Notes on an Antibody Fv Against a WG Repeat-Containing Protein

The target is a WG repeat-containing protein from Erysipelotrichia, shown here as a sequence that may be one domain of it.

Target sequence: MQIVECFGKNVFVGKQMVGYIDREGIFINRKKFADITPEGVISRDNIEVGYVDEDGYIIVRDIEVGYIDTDNNFVFYPGNDF

Starting antibody, heavy and light variable domains, each chain numbered sequentially: VH: DVQLQESGPSLVKPSQTLSLTCSVTGDSVTSDNWSWIRKFPGNRLEYMGYVLSNGYTIYNPSLKSRISITRDTSKNQYYLDLNSVTTEDTATYYCANRRADYWGQGTLVTVSA VL: DIVLTQSPATLSVTPGNSVSLSCRASQSVGNNLHWYQQKSHESPRLLIKYASTRESGIPSRFRGRGRGTRFRLSINSVETEDFGMYFCQQRRGPIHTFGGGTKLEIK

Predicted complex (target, then binder):
């Protein structure tokens, strides 16, 4: 079981910082995008919509949408619909 | 049953562009993430970059202005272009998937005047 | 930029004896550390993934351990087919890096 240590870290789209992650969720542009567990399960409204895989890639609805960088920030590829 | 095979020139002159092809069989080039890895004389390995199944590329920062990885889905191939080579680019070049659990046989490219 | 330092550079061993190879990371990679073997004139072959999980078909005499910054590959009772180069690799960052390798050779 992996542990995703992203609490207190930032969210980027490309190189632009757009949000943050805490124990209350993943926030983008001051709006809650989703919840995330320490195990890397990503959910909206208590429904699993994605996860962080064992290599640190972020998967949402079966699409790789980004990765966790070496500082444990979430980095989303440009062009995703959030 | 996935097989990867590198092809391209074995000798390239300095300042030219090194161009290599990886032919993929047993899987679609769009069904995985594909990378180039090279091994220098002296056994140092360098992960050069990769192209994702959705077409995004991620390159080693040490190569970012010189490297391009592209695909041709009709030929089920992906490519390495490395610009402005020097003798320090002499290496064995491997194609591999991103996790590097499948490797081609490797092709030695010598950069020499 | 995550640097992996392997030691020793060369390890001479008589078949039947056991050895241990070291890989140290410049920053934590969690368990995202993998081991490859490369024999002469062959492509690298994945041995151990995620620090301790043997790839399918890899003999049980190969064992990986470690987490964070310090990792070891053990080979119990080295066999003649085990001689060659061994590399560690990290995949924690988006650009994956390799160690400098350990050459395992007959004593």
């Amino acid at each position: 079981m992996q542990i995703v240590e992203c609490f207190g870290k930032n969210v980027f789209v490309g190189k632009q910082m757009v949000g943050y992650i805490d124990r209350e969720g993943i926030f983008i542009n001051r709006k809650k995008f989703a919840d995330i567990t320490p195990e890397g399960v990503i959910s909206r409204d208590n429904i699993e919509v994605g996860y962080v895989d064992e290599d640190g890639y972020i998967i949402v609805r079966d699409i790789e949408v980004g990765y966790i960088d070496t500082d444990n920030n979430f980095v989303f590829y440009p062009g995703n619909d959030f | 049953d996935v097989q990867l095979q590198e092809s391209g020139p074995s000798l390239v002159k300095p300042s030219q562009t090194l161009s290599l092809t990886c032919s993929v069989t047993g899987d679609s080039v769009t069904s995985d993430n594909w990378s180039w890895i090279r091994k220098f004389p002296g056994n140092r390995l360098e992960y050069m970059g990769y192209v994702l199944s959705n077409g995004y590329t991620i390159y080693n920062p040490s190569l970012k202005s010189r490297i391009s990885i592209t695909r041709d889905t009709s030929k089920n191939q992906y490519y390495l272009d490395l610009n402005s080579v020097t003798t320090e680019d002499t290496a064995t070049y491997y194609c591999a998937n991103r996790r590097a659990d499948y490797w081609g046989q490797g092709t030695l490219v010598t950069v020499s005047a | 930029d995550i640097v992996l330092t392997q030691s020793p550079a060369t390890l001479s061993v008589t078949p039947g004896n056991s050895v241990s190879l070291s890989c140290r990371a410049s920053q934590s990679v969690g368990n995202n550390l993998h081991w490859y073997q490369q024999k002469s004139h062959e492509s690298p072959r994945l041995l151990i993934k995620y620090a301790s999980t043997r790839e399918s078909g890899i003999p049980s005499r190969f064992r990986g351990r470690g987490r964070g910054t310090r990792f070891r590959l053990s080979i119990n009772s080295v066999e003649t087919e085990d001689f060659g180069m061994y590399f560690c690799q990290q995949r924690r960052g988006p650009i994956h890096t390799f160690g400098g390798g350990t050459k395992l050779e007959i004593k």

Every structure and every effect on binding described here is a reasonable guess from a computer model; nothing was measured.

The first design carried two mutations in the second heavy-chain loop (CDR-H2), Leu52Val and Asn54Gln. Leu52 had packed against Glu64 and Tyr77 of the target, while Asn54 only grazed Glu64. In the double variant, recognition of the target was predicted to be better, and it became the current lead. Val52 kept Tyr77, and Gln54 packed on Ile63 and Glu64 and hydrogen-bonded to the backbone of Glu64. The longer polar side chain at 54 may have helped, but the two mutations came together, so neither can be credited alone.

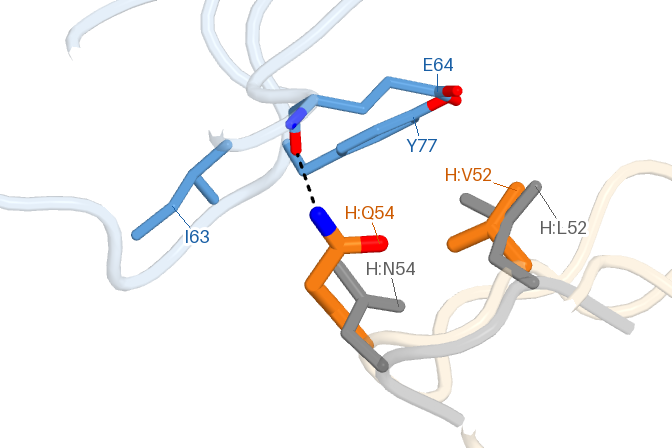
Heavy Leu52Val and Asn54Gln, with the old side chains in gray, the new ones in orange and target residues Ile63, Glu64 and Tyr77 in blue. In every panel, a dashed line is a polar contact in that particular model; the text follows the consensus of the predictions, so the two can differ.

The next design changed two neighbors in CDR-H3, Arg98Tyr and Arg99Tyr. Heavy Arg98 packed on the target's Tyr57 and formed a salt bridge with Glu64; heavy Arg99 formed salt bridges with Glu54 and Asp55. Together the mutations probably impair binding, and severely, so the lead stayed as it was. The model could not place either tyrosine reliably. The likely reason is charge: two positive side chains facing acidic target residues were replaced by neutral ones.

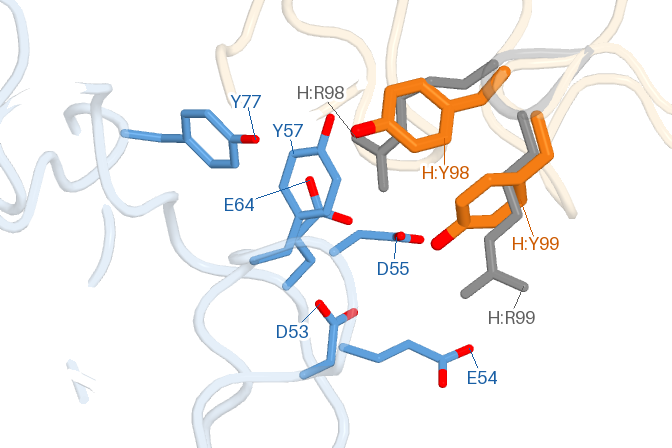
Heavy Arg98Tyr and Arg99Tyr, laid onto the earlier design's pose, with target residues Asp53, Glu54, Asp55, Tyr57, Glu64 and Tyr77.

Heavy Gln54Glu came next, at the residue that packed on Ile63 and Glu64 and hydrogen-bonded to the backbone of Glu64. Binding-wise, the Gln54Glu variant was predicted to be greatly impaired, and it was set aside. Glu54 kept only the packing on Ile63. Elsewhere, heavy Tyr50 lost its hydrogen bond to Tyr57, and light Arg91 lost its salt bridge with Asp55. A negative side chain placed near the target's Glu64 was probably repelled.

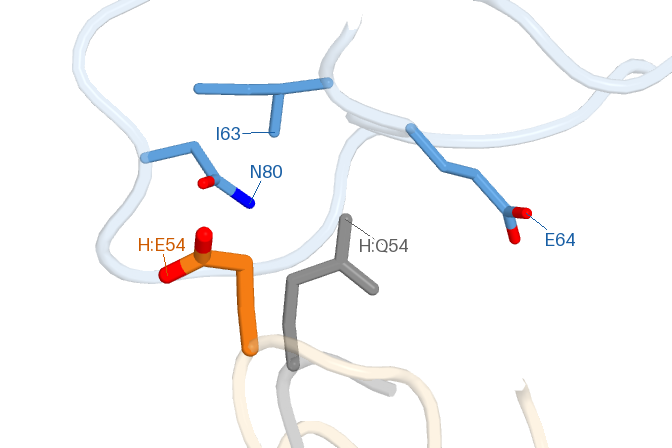
Heavy Gln54Glu, with target residues Ile63, Glu64 and Asn80.

The same position was then changed to a smaller polar residue, Gln54Thr, again starting from the lead with Gln54 and its contacts to Ile63 and Glu64. Binding by the Gln54Thr variant was predicted to surpass that of the current lead, and threonine was carried forward. Yet Thr54 made only slight contact with Ile63 and Glu64, and two contacts disappeared elsewhere: a hydrogen bond from heavy Tyr56 to the backbone of Pro78, and packing of light Ile2 on Thr70. The listed contacts do not explain the gain.

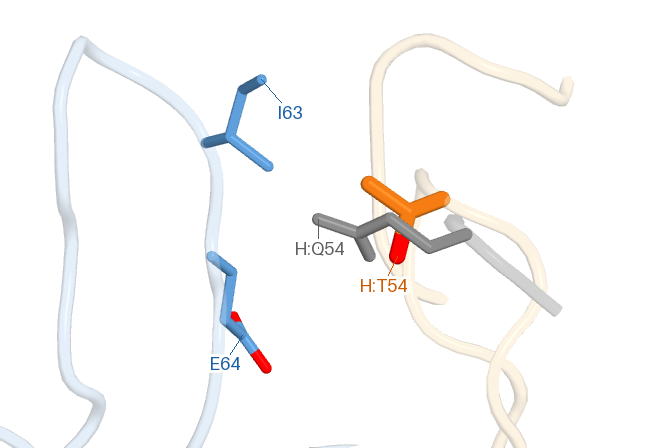
Heavy Gln54Thr, with target residues Ile63 and Glu64.

The next design paired heavy Ile58Phe with light Asn31Tyr. Heavy Ile58, in CDR-H2, packed on the target's Tyr67; light Asn31, in CDR-L1, had no steady contact. In the double variant, recognition of the target was predicted to be much poorer, and the lead was kept. Phe58 packed on both Tyr67 and Tyr77, while Tyr31 still touched nothing steadily. Extra aromatic contact did not bring better predicted binding. Added bulk may have disturbed the fit, but the pair does not show at which position.

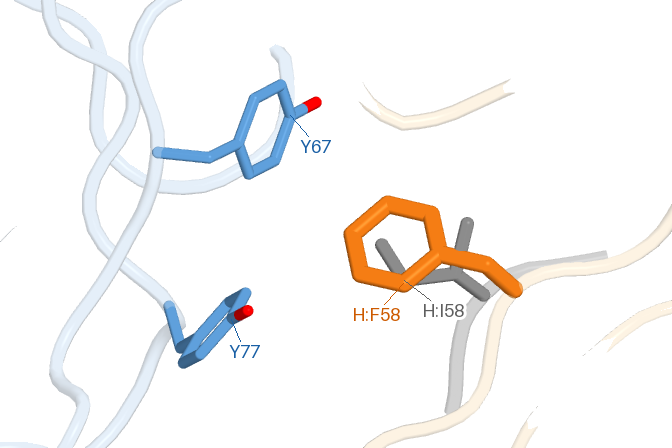
Heavy Ile58Phe, with target residues Tyr67 and Tyr77.

Light Asn32Arg altered a CDR-L1 residue that hydrogen-bonded to Asp55. The mutation probably impairs binding, so asparagine stayed. Arg32 hydrogen-bonded to the backbone of Glu54 and packed on Asp55. Its positive charge should suit this acidic region, so the larger size of arginine is the likelier problem.

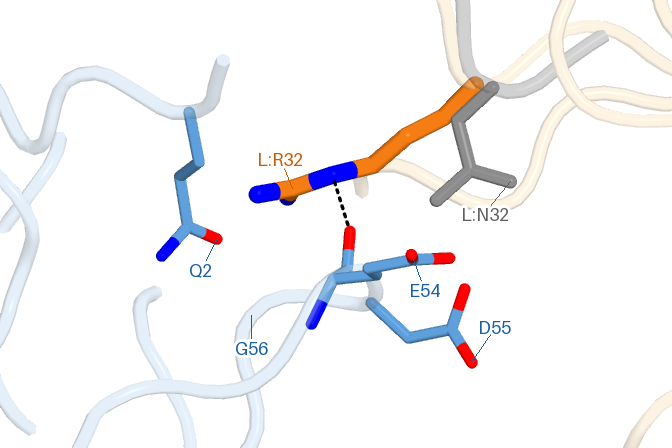
Light Asn32Arg, with target residues Gln2, Glu54, Asp55 and Gly56.

Two heavy-chain mutations followed together, Asp32Phe in CDR-H1 and Val52Leu in CDR-H2. Asp32 had no steady contact with the target, and Val52 packed on Glu64 and Tyr77. Binding-wise, the double variant was predicted to be greatly impaired, and it was not adopted. Neither new side chain could be placed reliably. Leucine had occupied position 52 in the starting antibody, which may point toward Phe32, a bulky aromatic in place of a charged residue, but the pair leaves this unsettled.

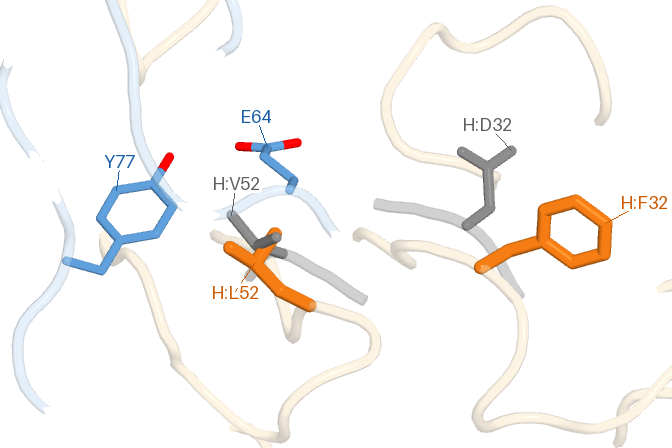
Heavy Asp32Phe and Val52Leu, with target residues Glu64 and Tyr77.

Heavy Arg98Phe changed one CDR-H3 arginine by itself, the one that packed on Tyr57 and formed a salt bridge with Glu64. Binding by the Arg98Phe variant was predicted to trail far behind that of the current lead, which remained in place. The model gave no trustworthy position for Phe98. Phenylalanine could in principle pack on Tyr57, but it cannot pair with the charge of Glu64, and that loss probably matters most.

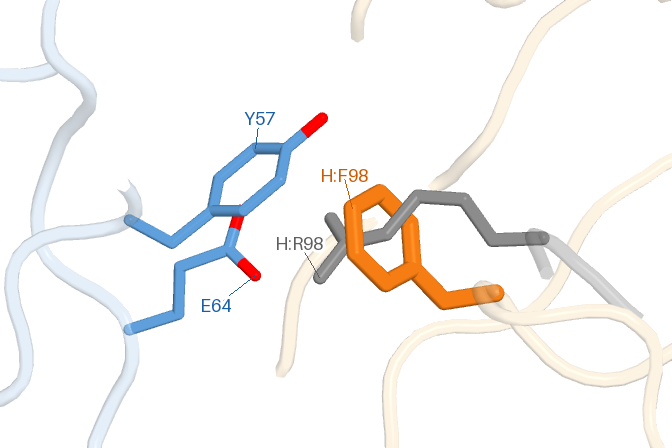
Heavy Arg98Phe, with target residues Tyr57 and Glu64.

In the light chain, Asn31Asp and Arg92Tyr were made together. Asn31 had no steady contact; Arg92, in CDR-L3, hydrogen-bonded to the backbone of Thr70 and to Asn72, and packed on Thr70. In the double variant, recognition of the target was predicted to be about as good as before, and the lead was left unchanged. Asp31 made no steady contact. Tyr92 kept the packing on Thr70 and the hydrogen bond to Asn72, and added packing on Met1. A polar aromatic seems able to stand in for arginine here.

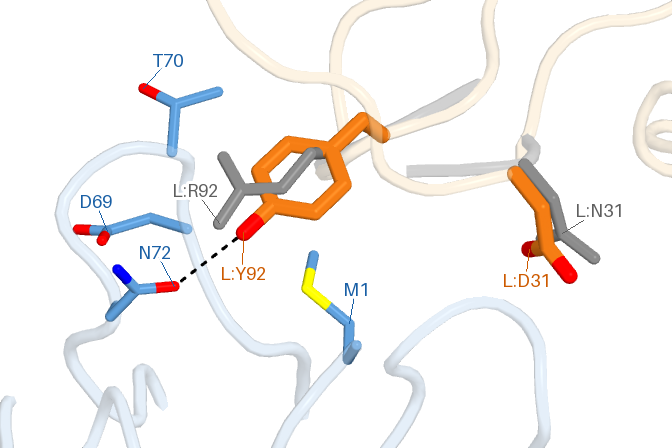
Light Asn31Asp and Arg92Tyr, with target residues Met1, Asp69, Thr70 and Asn72.

Heavy Tyr56Met replaced a CDR-H2 tyrosine that packed on Tyr77 and Pro78. It probably impairs binding, and strongly, so tyrosine was retained. Met56 could not be placed with any certainty. Methionine is nonpolar but has no aromatic ring, and the ring may be what suits Tyr77 and Pro78.

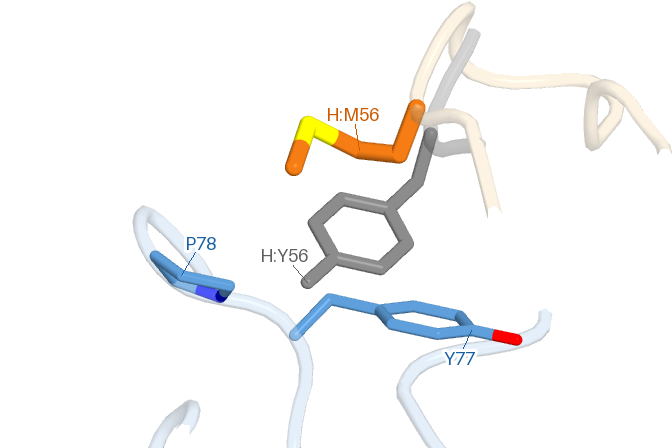
Heavy Tyr56Met, with target residues Tyr77 and Pro78.

Heavy Arg99Lys kept the positive charge at a CDR-H3 position that formed a salt bridge with Asp55. Binding-wise, the Arg99Lys variant was predicted to be impaired, and arginine stayed. Lys99 formed the same salt bridge, so the listed contacts show no loss. Arginine can make more hydrogen bonds than lysine, which may account for the difference.

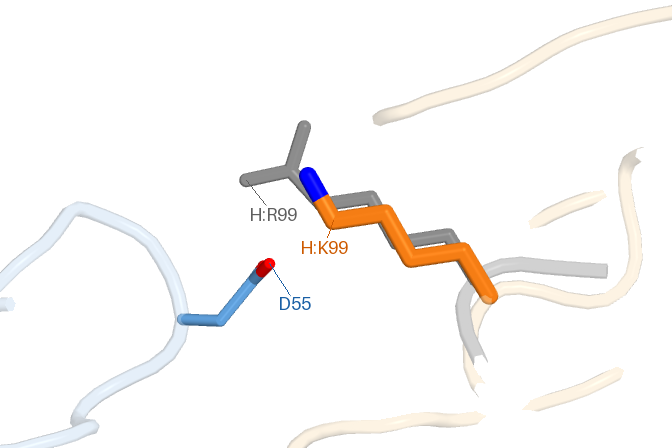
Heavy Arg99Lys, with target residue Asp55.

Heavy Tyr50Val removed a CDR-H2 side chain that hydrogen-bonded to Tyr57. Binding by the Tyr50Val variant was predicted to trail that of the current lead, and it was dropped. Val50 made no steady contact, and neighboring Val52 lost its packing on Glu64 and Tyr77. Heavy Asn33 gained a hydrogen bond to Glu64, apparently without making up the loss. Valine cannot supply a side-chain hydrogen bond to Tyr57.

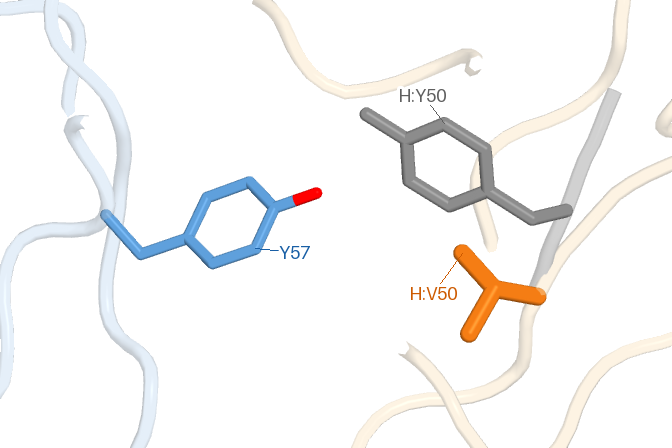
Heavy Tyr50Val, with target residue Tyr57.

Light Gly93Pro lay in CDR-L3, where Gly93 made only passing contact with Tyr57, Ile68 and Thr70. In the Gly93Pro variant, recognition of the target was predicted to be better, and proline was carried forward. Pro93 packed on Asp55, Gly56, Tyr57 and Tyr67. Heavy Tyr50 now packed on Tyr57 and light Ile2 on Thr70, although light Arg91 lost its salt bridge with Asp55. The new nonpolar surface against two tyrosines probably helped.

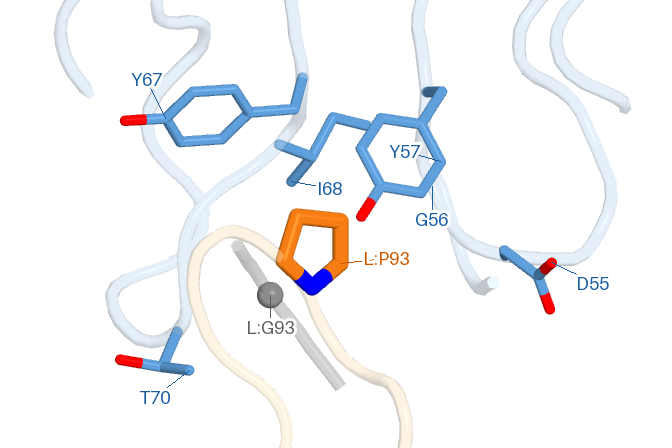
Light Gly93Pro, with target residues Asp55, Gly56, Tyr57, Tyr67, Ile68 and Thr70.

Heavy Tyr56Gly returned to the tyrosine packed on Tyr77 and Pro78, this time removing the side chain altogether. The mutation probably impairs binding, and the lead was unchanged. Gly56 had no steady contact, and heavy Tyr50 lost its packing on Tyr57. The missing aromatic surface is a sufficient explanation.

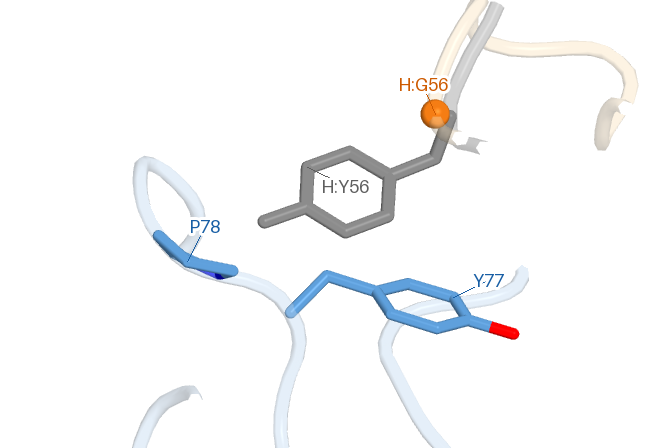
Heavy Tyr56Gly, with target residues Tyr77 and Pro78.

Heavy Tyr50Pro and Val52Gln were made together. Tyr50 hydrogen-bonded to and packed on Tyr57; Val52 packed on Glu64 and Tyr77. Binding-wise, the double variant was predicted to be impaired, and neither mutation was kept. Pro50 touched nothing steadily, and Gln52 kept only Tyr77. Light His96 also lost its hydrogen bond to Tyr57, though heavy Arg98 gained one. Loss of the tyrosine at 50 probably contributed, but the share due to Gln52 is unknown.

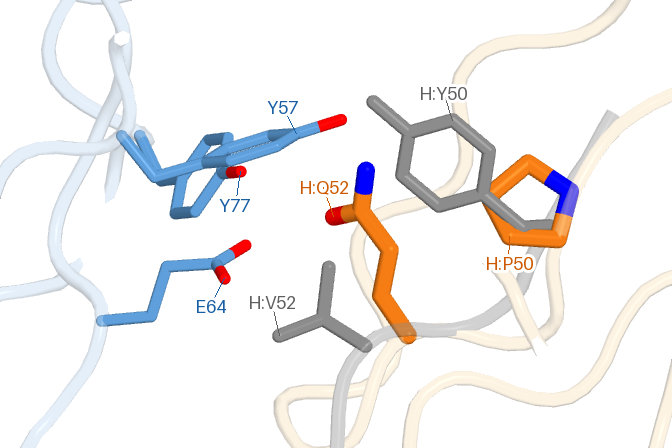
Heavy Tyr50Pro and Val52Gln, with target residues Tyr57, Glu64 and Tyr77.

Heavy Val52Tyr tested a large aromatic at the position packed on Glu64 and Tyr77. Binding by the Val52Tyr variant was predicted to fall far short of the current lead, so valine remained. Tyr52 both packed on and hydrogen-bonded to Tyr77, but heavy Tyr50 lost its packing on Tyr57 and light Tyr50 its hydrogen bond to Glu54. The side chain was probably too large for this spot.

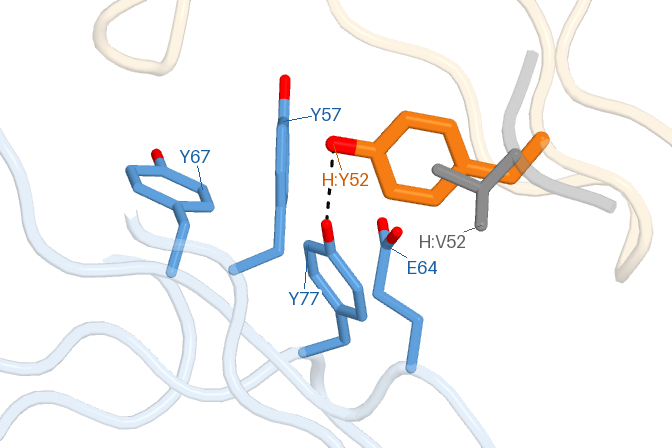
Heavy Val52Tyr, with target residues Tyr57, Glu64, Tyr67 and Tyr77.

The next design joined heavy Arg98Tyr to light Pro94Tyr. Arg98 packed on Tyr57 and formed a salt bridge with Glu64; Pro94, in CDR-L3, packed on Tyr67. In the double variant, recognition of the target was predicted to be much poorer, and the lead stood. Neither tyrosine could be placed reliably. Losing the positive charge opposite Glu64 is a likely cause, while the effect of Pro94Tyr cannot be separated.

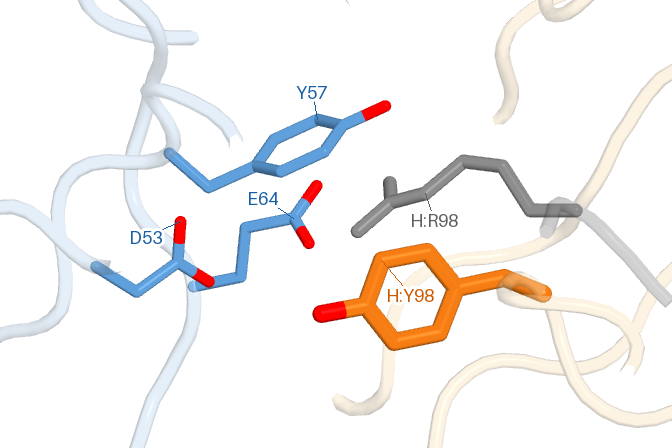
Heavy Arg98Tyr, with target residues Asp53, Tyr57 and Glu64.

Heavy Thr54Ser and Tyr56Arg formed the last pair. Thr54 barely met Ile63 and Glu64; Tyr56 packed on Tyr77 and Pro78. Together they probably impair binding, by a wide margin, and were not adopted. Ser54 made no steady contact. Arg56 packed on Tyr77 and hydrogen-bonded to the backbone of Pro78, but heavy Val52 lost its packing on Tyr77. Arginine lacks the aromatic ring of tyrosine, which may be the reason, though Ser54 was not tested alone.

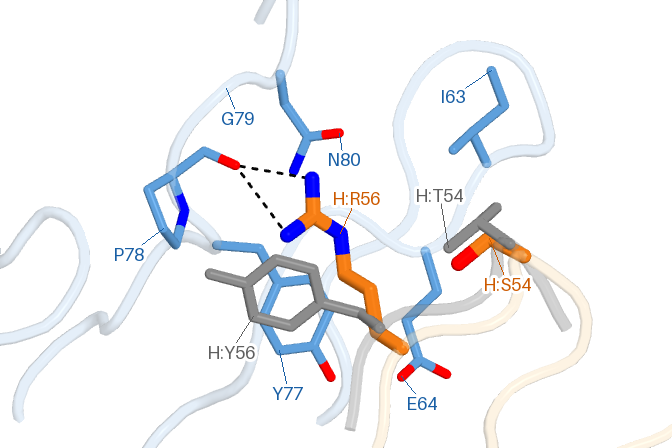
Heavy Thr54Ser and Tyr56Arg, with target residues Ile63, Glu64, Tyr77, Pro78, Gly79 and Asn80.

The best design overall was therefore the one completed by light Gly93Pro. It differs from the starting antibody by heavy Leu52Val, heavy Asn54Thr and light Gly93Pro, and its predicted binding was far better.

Final antibody, heavy and light variable domains: VH: DVQLQESGPSLVKPSQTLSLTCSVTGDSVTSDNWSWIRKFPGNRLEYMGYVVSTGYTIYNPSLKSRISITRDTSKNQYYLDLNSVTTEDTATYYCANRRADYWGQGTLVTVSA VL: DIVLTQSPATLSVTPGNSVSLSCRASQSVGNNLHWYQQKSHESPRLLIKYASTRESGIPSRFRGRGRGTRFRLSINSVETEDFGMYFCQQRRPPIHTFGGGTKLEIK

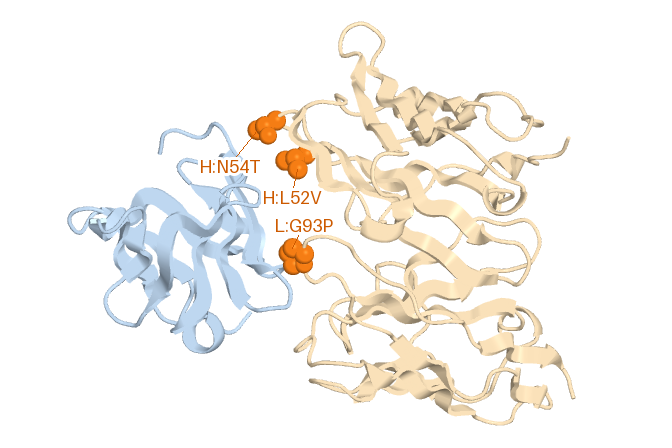
The whole final complex, with the target in pale blue, the antibody in pale orange and the side chains that differ from the start as orange spheres.

What does this target want from a binder? The predictions favor positive charge from CDR-H3 against its acidic residues. Heavy Arg98, facing Glu64 and Tyr57, should stay arginine, since every neutral aromatic tried there came out far worse, once on its own. Heavy Arg99, facing Glu54 and Asp55, should also stay; even lysine was predicted to be poorer.

In CDR-H2, the predictions favor tyrosine at 50, against Tyr57, and at 56, against Tyr77 and Pro78. Position 52 seems to want a compact nonpolar residue such as valine, and tyrosine there should be avoided. At 54, small, neutral threonine did best and negative charge did badly, for reasons only partly clear.

In the light chain, proline at 93 is favored against Tyr57 and Tyr67, and asparagine at 32 over arginine, near Asp55. Position 92 looks tolerant, as tyrosine appeared to serve about as well as arginine, though it was tested alongside another mutation. Heavy 58 and light 94 were changed only in pairs, so their lessons remain open.